Q: The target is TsaE, a tRNA threonylcarbamoyladenosine biosynthesis protein from the Patescibacteria group, possibly one domain of it: MKSLEITTSSAKETQKFACLFAKELLKSSLNRKGAFVVALEGNLGGGKTTFAQGFARGLGVREKVLSPTFVILKSFKLHSPAGGSCFKKLVHIDAYRLKSARELRSLGWQDILKDKDTIVLVEWADRVQRALPPAYIRISFEFLNEHERRIIIEHAH

The starting design is a 94-residue minibinder: MTEEVRKLVNEFYEAVKEFVKKVKESKGGDVEEKIKELKEELRKIAEKYNAPSAGFFVALFYAALFASGKSPETIAEKAESLLENVIRMFLRSQ

Where do they meet?

A: The target offers a hydrophobic patch formed by helix residues F17, L20 and F21 and strand residues L4, F36, I137 and I153. Charged E13, E24 and K27 and a loop containing S28 and S29 border it. The binder lays helix 3 across the patch, while its helix 2 faces target E24 and its helix 4 meets the target's N-terminal strand. All structures and binding outcomes here come from computation, and none has been measured.

Q: What is the binding consequence of F57M+A64H?

A: Greatly reduced binding is predicted. In the starting design, binder F57 rests against target H155 and binder A64 against target L4, both from helix 3. The variant has no reliable modelled placement, so its contacts are unknown. A larger, polar histidine may fit poorly beside the leucine, or the aromatic ring at 57 may be missed, but the substitutions cannot be judged separately.

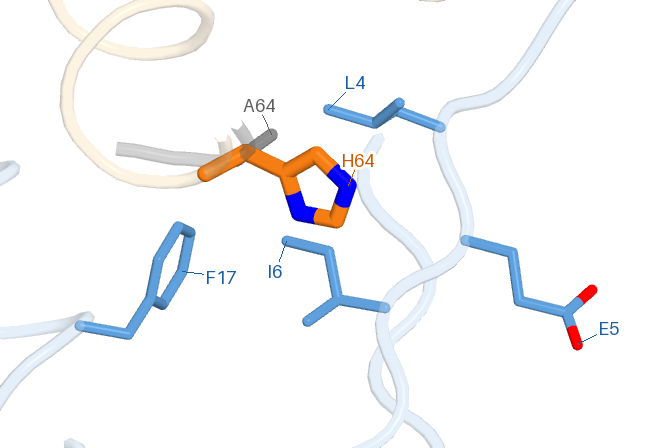
Close-up of A64H near target L4, E5, I6 and F17, with the old side chain gray, the new one orange and target residues blue. Dashes in these pictures mark polar contacts in a single prediction; the description keeps to bonds found in a majority of the models.

Q: Relative to the current lead, still the starting design, is K39Y a tighter or a looser binder?

A: Much looser, by prediction. Binder K39, on helix 2, lies against target E24 and forms a salt bridge with it, despite the like charge of target K27 nearby. With tyrosine, no dependable complex emerges. Losing the charge pair is a plausible cause, as is the bulk of the ring.

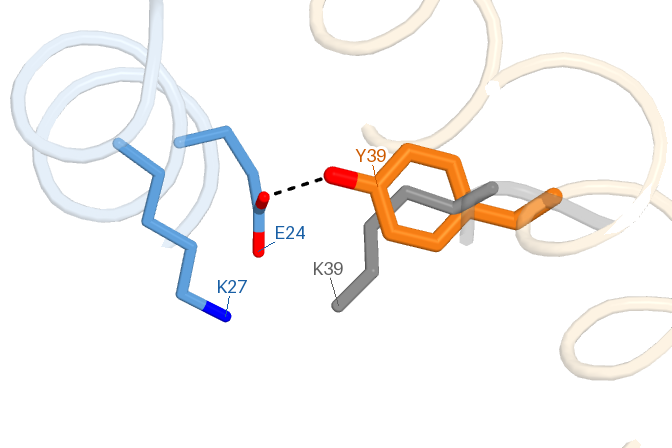
Close-up of K39Y with target E24 and K27.

Q: Does K39Y+S93D hold on to the target more tightly?

A: Seemingly not; its predicted grip loosens sharply. Binder S93, near the end of helix 4, only grazes target H155 and H157, and the variant again cannot be placed with confidence. Since K39Y does this alone, all we learn about the aspartate is that it brings no rescue.

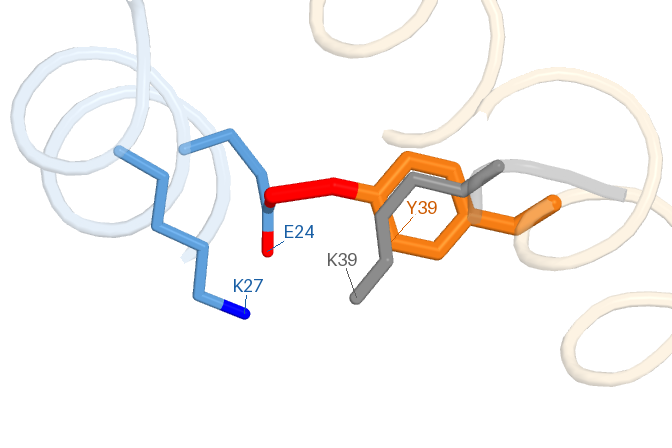
Close-up of K39Y, from K39Y+S93D, with target E24 and K27.

Q: Does P52S improve recognition of the target?

A: No; predicted recognition is about the same. Binder position 52, at the start of helix 3, touches target S29 as either proline or serine, and binder F56 picks up target L25. This polar loop apparently accepts either small side chain. The starting design remains the lead.

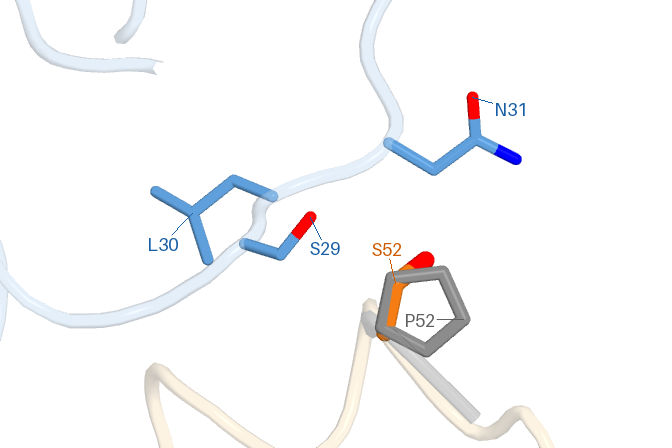
Close-up of P52S with target S29, L30 and N31.

Q: With G55A+A59T, does the binder become less sticky toward the target?

A: Yes, far less sticky in the prediction. On helix 3, binder G55 makes a backbone hydrogen bond to target S28, and binder A59 sits against target E24. Both substitutions add bulk, and the variant finds no convincing position on the target. The helix may approach too closely here for larger side chains, though either change could be responsible.

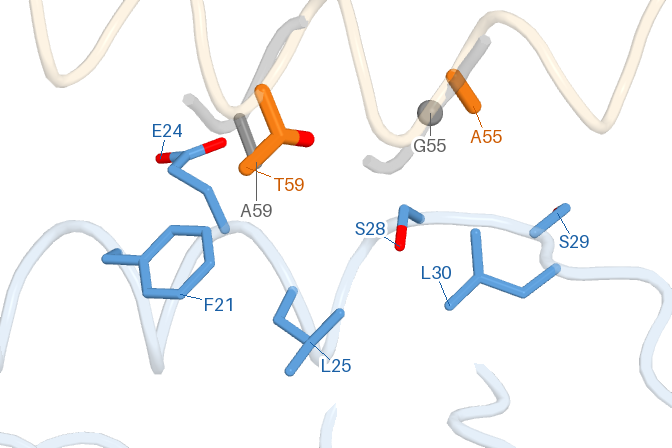
Close-up of G55A+A59T with target F21, E24, L25, S28, S29 and L30.

Q: How would you summarise the effect of A63I on binding?

A: Binding is predicted to be reduced. Binder A63, midway along helix 3, nestles among target F17, L20 and F21, and isoleucine touches the same residues. Elsewhere, binder F56 gains target L25 and L30, but binder G55 loses its hydrogen bond to target S28, binder L60 leaves target I153, and binder K39 no longer lies snugly against target E24. The branched side chain probably shifts the helix from a seat that alanine already fills.

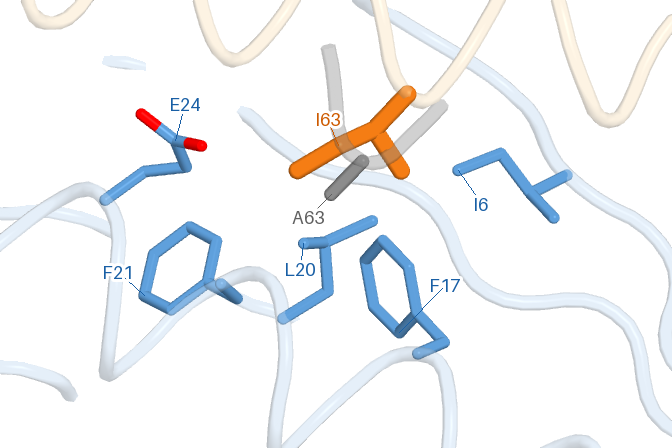
Close-up of A63I with target I6, F17, L20, F21 and E24.

Q: Is N85Q tighter or looser than the current lead?

A: Tighter, as modelled. Binder N85, on helix 4, only skims target S3 and L4. Glutamine lies against L4 and hydrogen bonds to the backbone of target E5, so its extra methylene seems to bring the amide within reach of the strand. Binder M89 also gains target L4 and binder L60 gains target F17, while binder L82 loses L4. This variant becomes the lead.

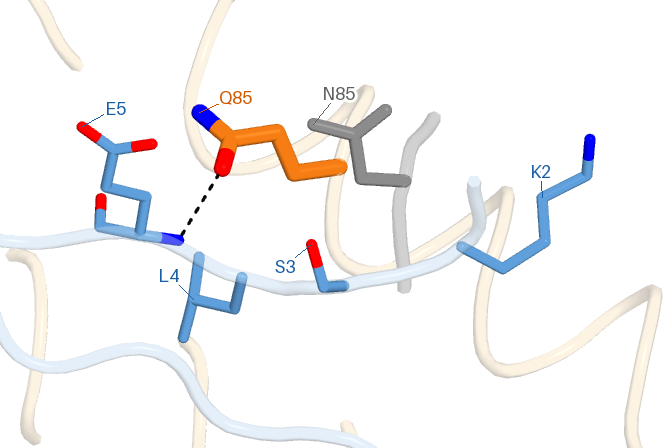
Close-up of N85Q with target K2, S3, L4 and E5.

Q: Does adding A67I make it hold on more tightly?

A: Seemingly yes, with a much firmer predicted grip. Binder A67, late in helix 3, reaches only target F17. Isoleucine keeps that contact and extends to target E13 and K16. It likely fills spare room between the aromatic ring and the nonpolar stems of those charged side chains. Binder E40 ends up near the like charge of target E24, yet the variant prevails, and the lead is now N85Q+A67I.

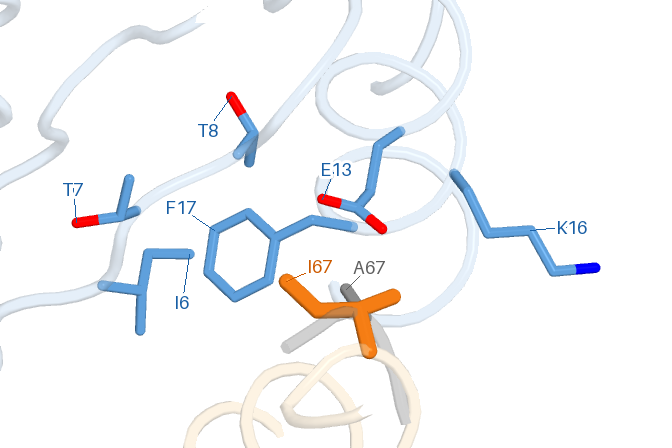
Close-up of A67I with target I6, T8, E13, K16 and F17.

Q: Does Y62Q confer improved recognition?

A: No, predicted recognition worsens greatly. Binder Y62, on helix 3, covers target L20 and E24, whereas glutamine hardly reaches either. Binder R88 also comes near the like charge of target K2. The broad ring probably shields this edge of the patch in a way that a slender polar side chain cannot. Tyrosine stays.

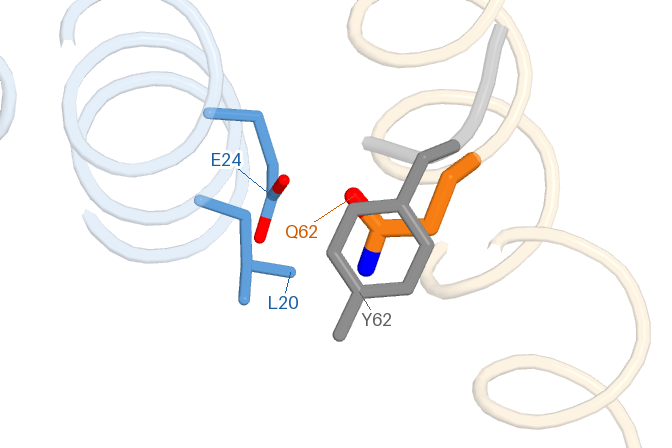
Close-up of Y62Q with target L20 and E24.

Q: Is the binder less sticky with S53N+F56V?

A: No, it is predicted to become stickier. Early in helix 3, binder S53 has no lasting target contact, while asparagine meets target N31 and hydrogen bonds to its backbone. Binder F56 touches target F21, L25, F36 and I137; valine keeps F36 and I137 and trades the others for target L30. Binder F57 and A64 gain target H155 and L4 respectively, while binder L60 loses target L4 and F17.

The new hydrogen bond could help, or the smaller residue could let the helix settle better; this variant alone cannot say which. Both substitutions join the lead.

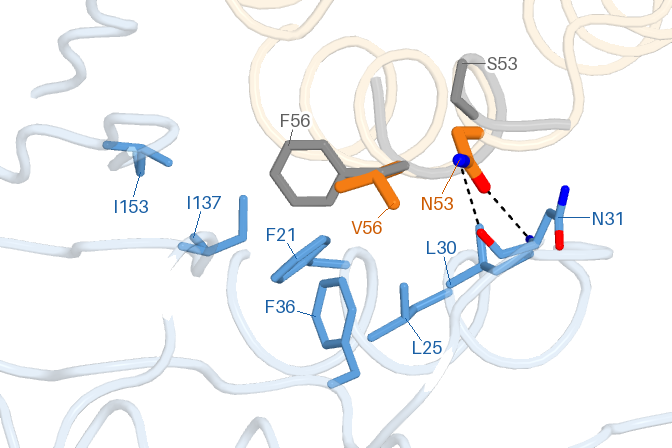
Close-up of S53N+F56V with target F21, L25, L30, N31, F36 and I137.

Q: What is the binding consequence of L60Y?

A: Reduced binding is expected. Binder L60, on helix 3, contacts target F21 and I153. Tyrosine keeps these, adds target L4 and F17, and hydrogen bonds to the backbone of target E5, while binder V56 gains target F21. However, binder M89 loses target I153 and binder S93 loses target H155. The ring may push helix 4 away, so a better-connected residue need not make a better interface. Leucine is kept.

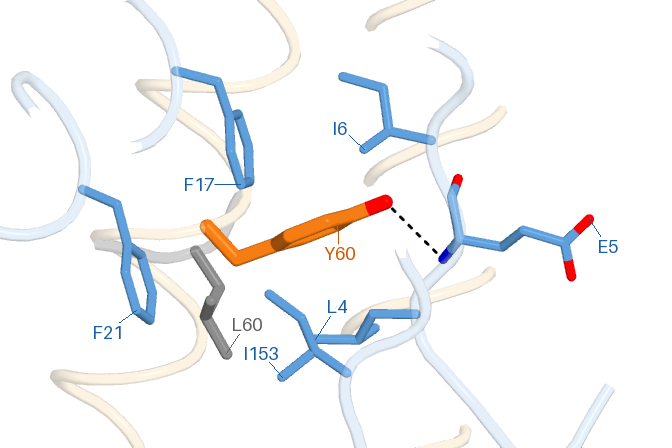
Close-up of L60Y with target L4, E5, F17, F21 and I153.

Q: Compared with the current lead, is F66N tighter or looser?

A: Neither; predicted affinity roughly matches. Binder F66, on helix 3, leans on target K16 and L20, and asparagine retains only L20. Binder I67 regains target E13, a contact that comes and goes, and binder E40 is no longer close to target E24. The ring seems dispensable, or these shifts offset its loss. The lead is unchanged.

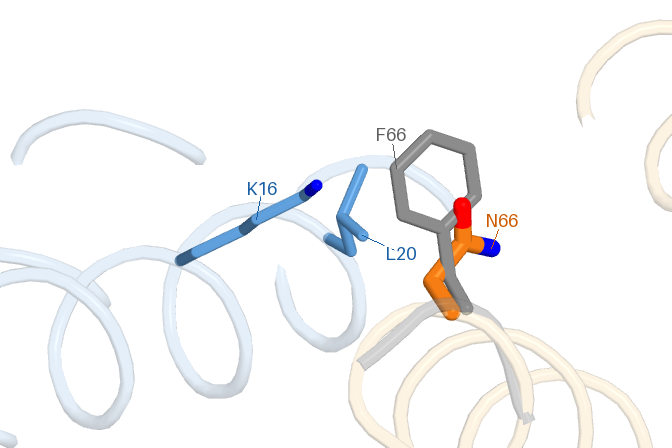
Close-up of F66N with target K16 and L20.

Q: Does the reversion N53S hold on more tightly?

A: Seemingly not; its predicted grip stays similar. Serine gives up the contact and backbone hydrogen bond that binder N53 makes with target N31, at little apparent cost. This variant carries F56V without S53N, which suggests that valine supplies most of the pair's benefit. The lead keeps N53.

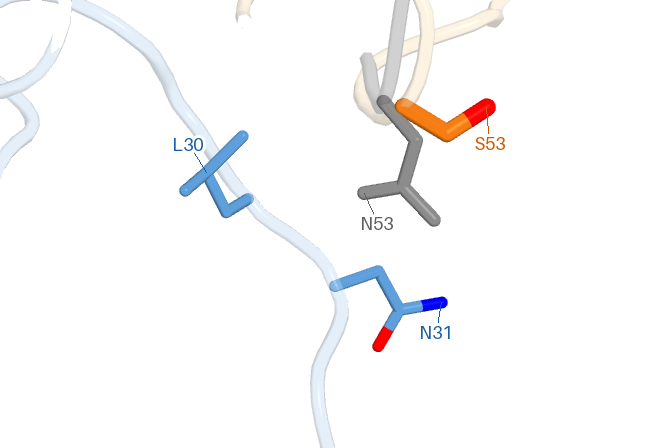
Close-up of N53S with target L30 and N31.

Q: Does R43F+R92L improve recognition?

A: No; recognition is essentially unaffected in the prediction. On helix 2, binder R43 exchanges its salt bridge with target E24 for a phenylalanine lying against that residue. On helix 4, leucine keeps binder R92's contact with target K2 and removes the like-charge pairing. Both changes may be minor, or a loss and a gain may cancel. Neither is carried forward.

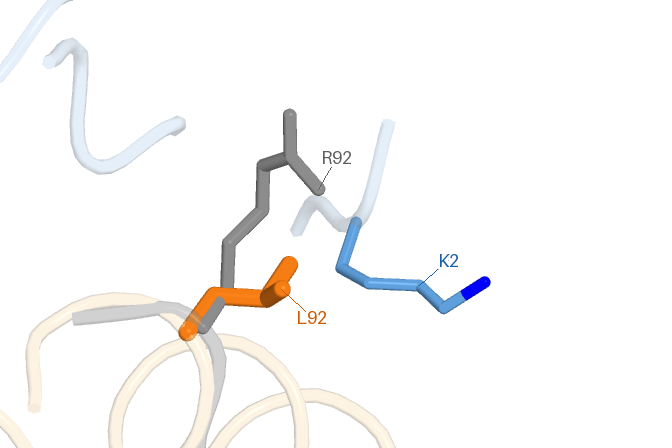
Close-up of R92L with target K2.

Q: With I67W, does the binder become less sticky?

A: Yes, it is predicted to be much less sticky. Binder I67 touches target K16 and F17, and tryptophan touches these plus target E13. Binder F66 loses target K16, binder R88 gains target K2, and binder E40 is no longer near target E24. These contacts do not explain so large a drop. Since isoleucine outperforms both alanine and tryptophan, the space probably suits a medium-sized side chain.

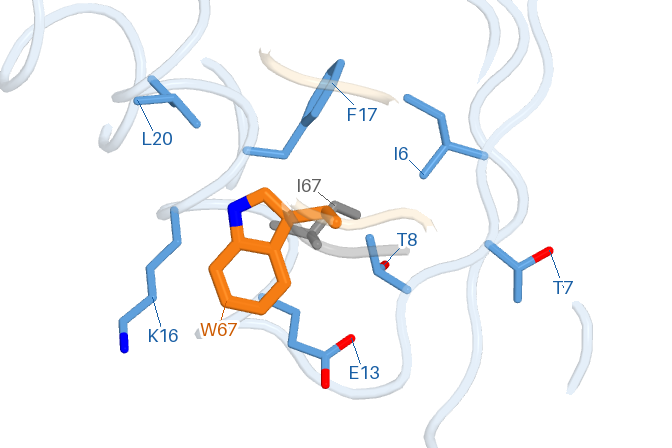
Close-up of I67W with target E13, K16, F17 and L20.

Q: Which design comes out best overall?

A: S53N+F56V+A67I+N85Q, predicted to bind far better than the start, with a confidently modelled interface. Its sequence is: MTEEVRKLVNEFYEAVKEFVKKVKESKGGDVEEKIKELKEELRKIAEKYNAPNAGVFVALFYAALFISGKSPETIAEKAESLLEQVIRMFLRSQ

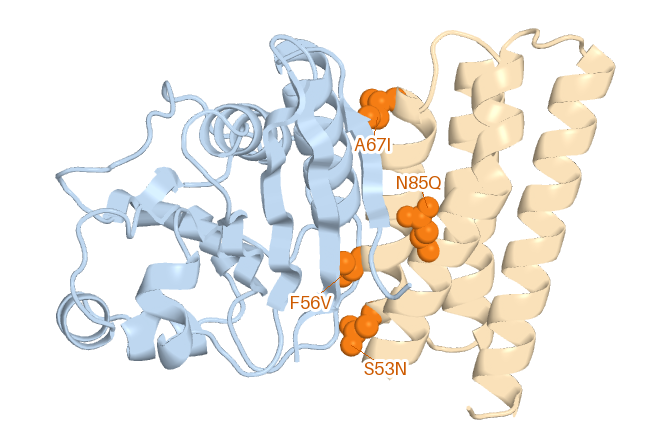
The whole final complex, with the target pale blue, the binder pale orange and the side chains that differ from the start as orange spheres.

Q: What does this target want from a binder?

A: The predictions favor a closely fitted helix 3 over the hydrophobic patch. That means binder isoleucine at 67 against target K16 and F17, alanine at 63, leucine at 60 against target F21 and I153, and probably valine at 56 beside target L30, F36 and I137. Around these, they favor binder tyrosine at 62 over target L20 and E24, lysine at 39 pairing with E24, and glutamine at 85 reaching the backbone of target E5.

Binder positions 52, 53 and 66 look more tolerant, as do 43 and 92 when changed together. The predictions argue against the excess bulk of A63I, L60Y and I67W, and against Y62Q and K39Y. They also support keeping binder G55, A59, F57 and A64, although that evidence comes only from paired substitutions.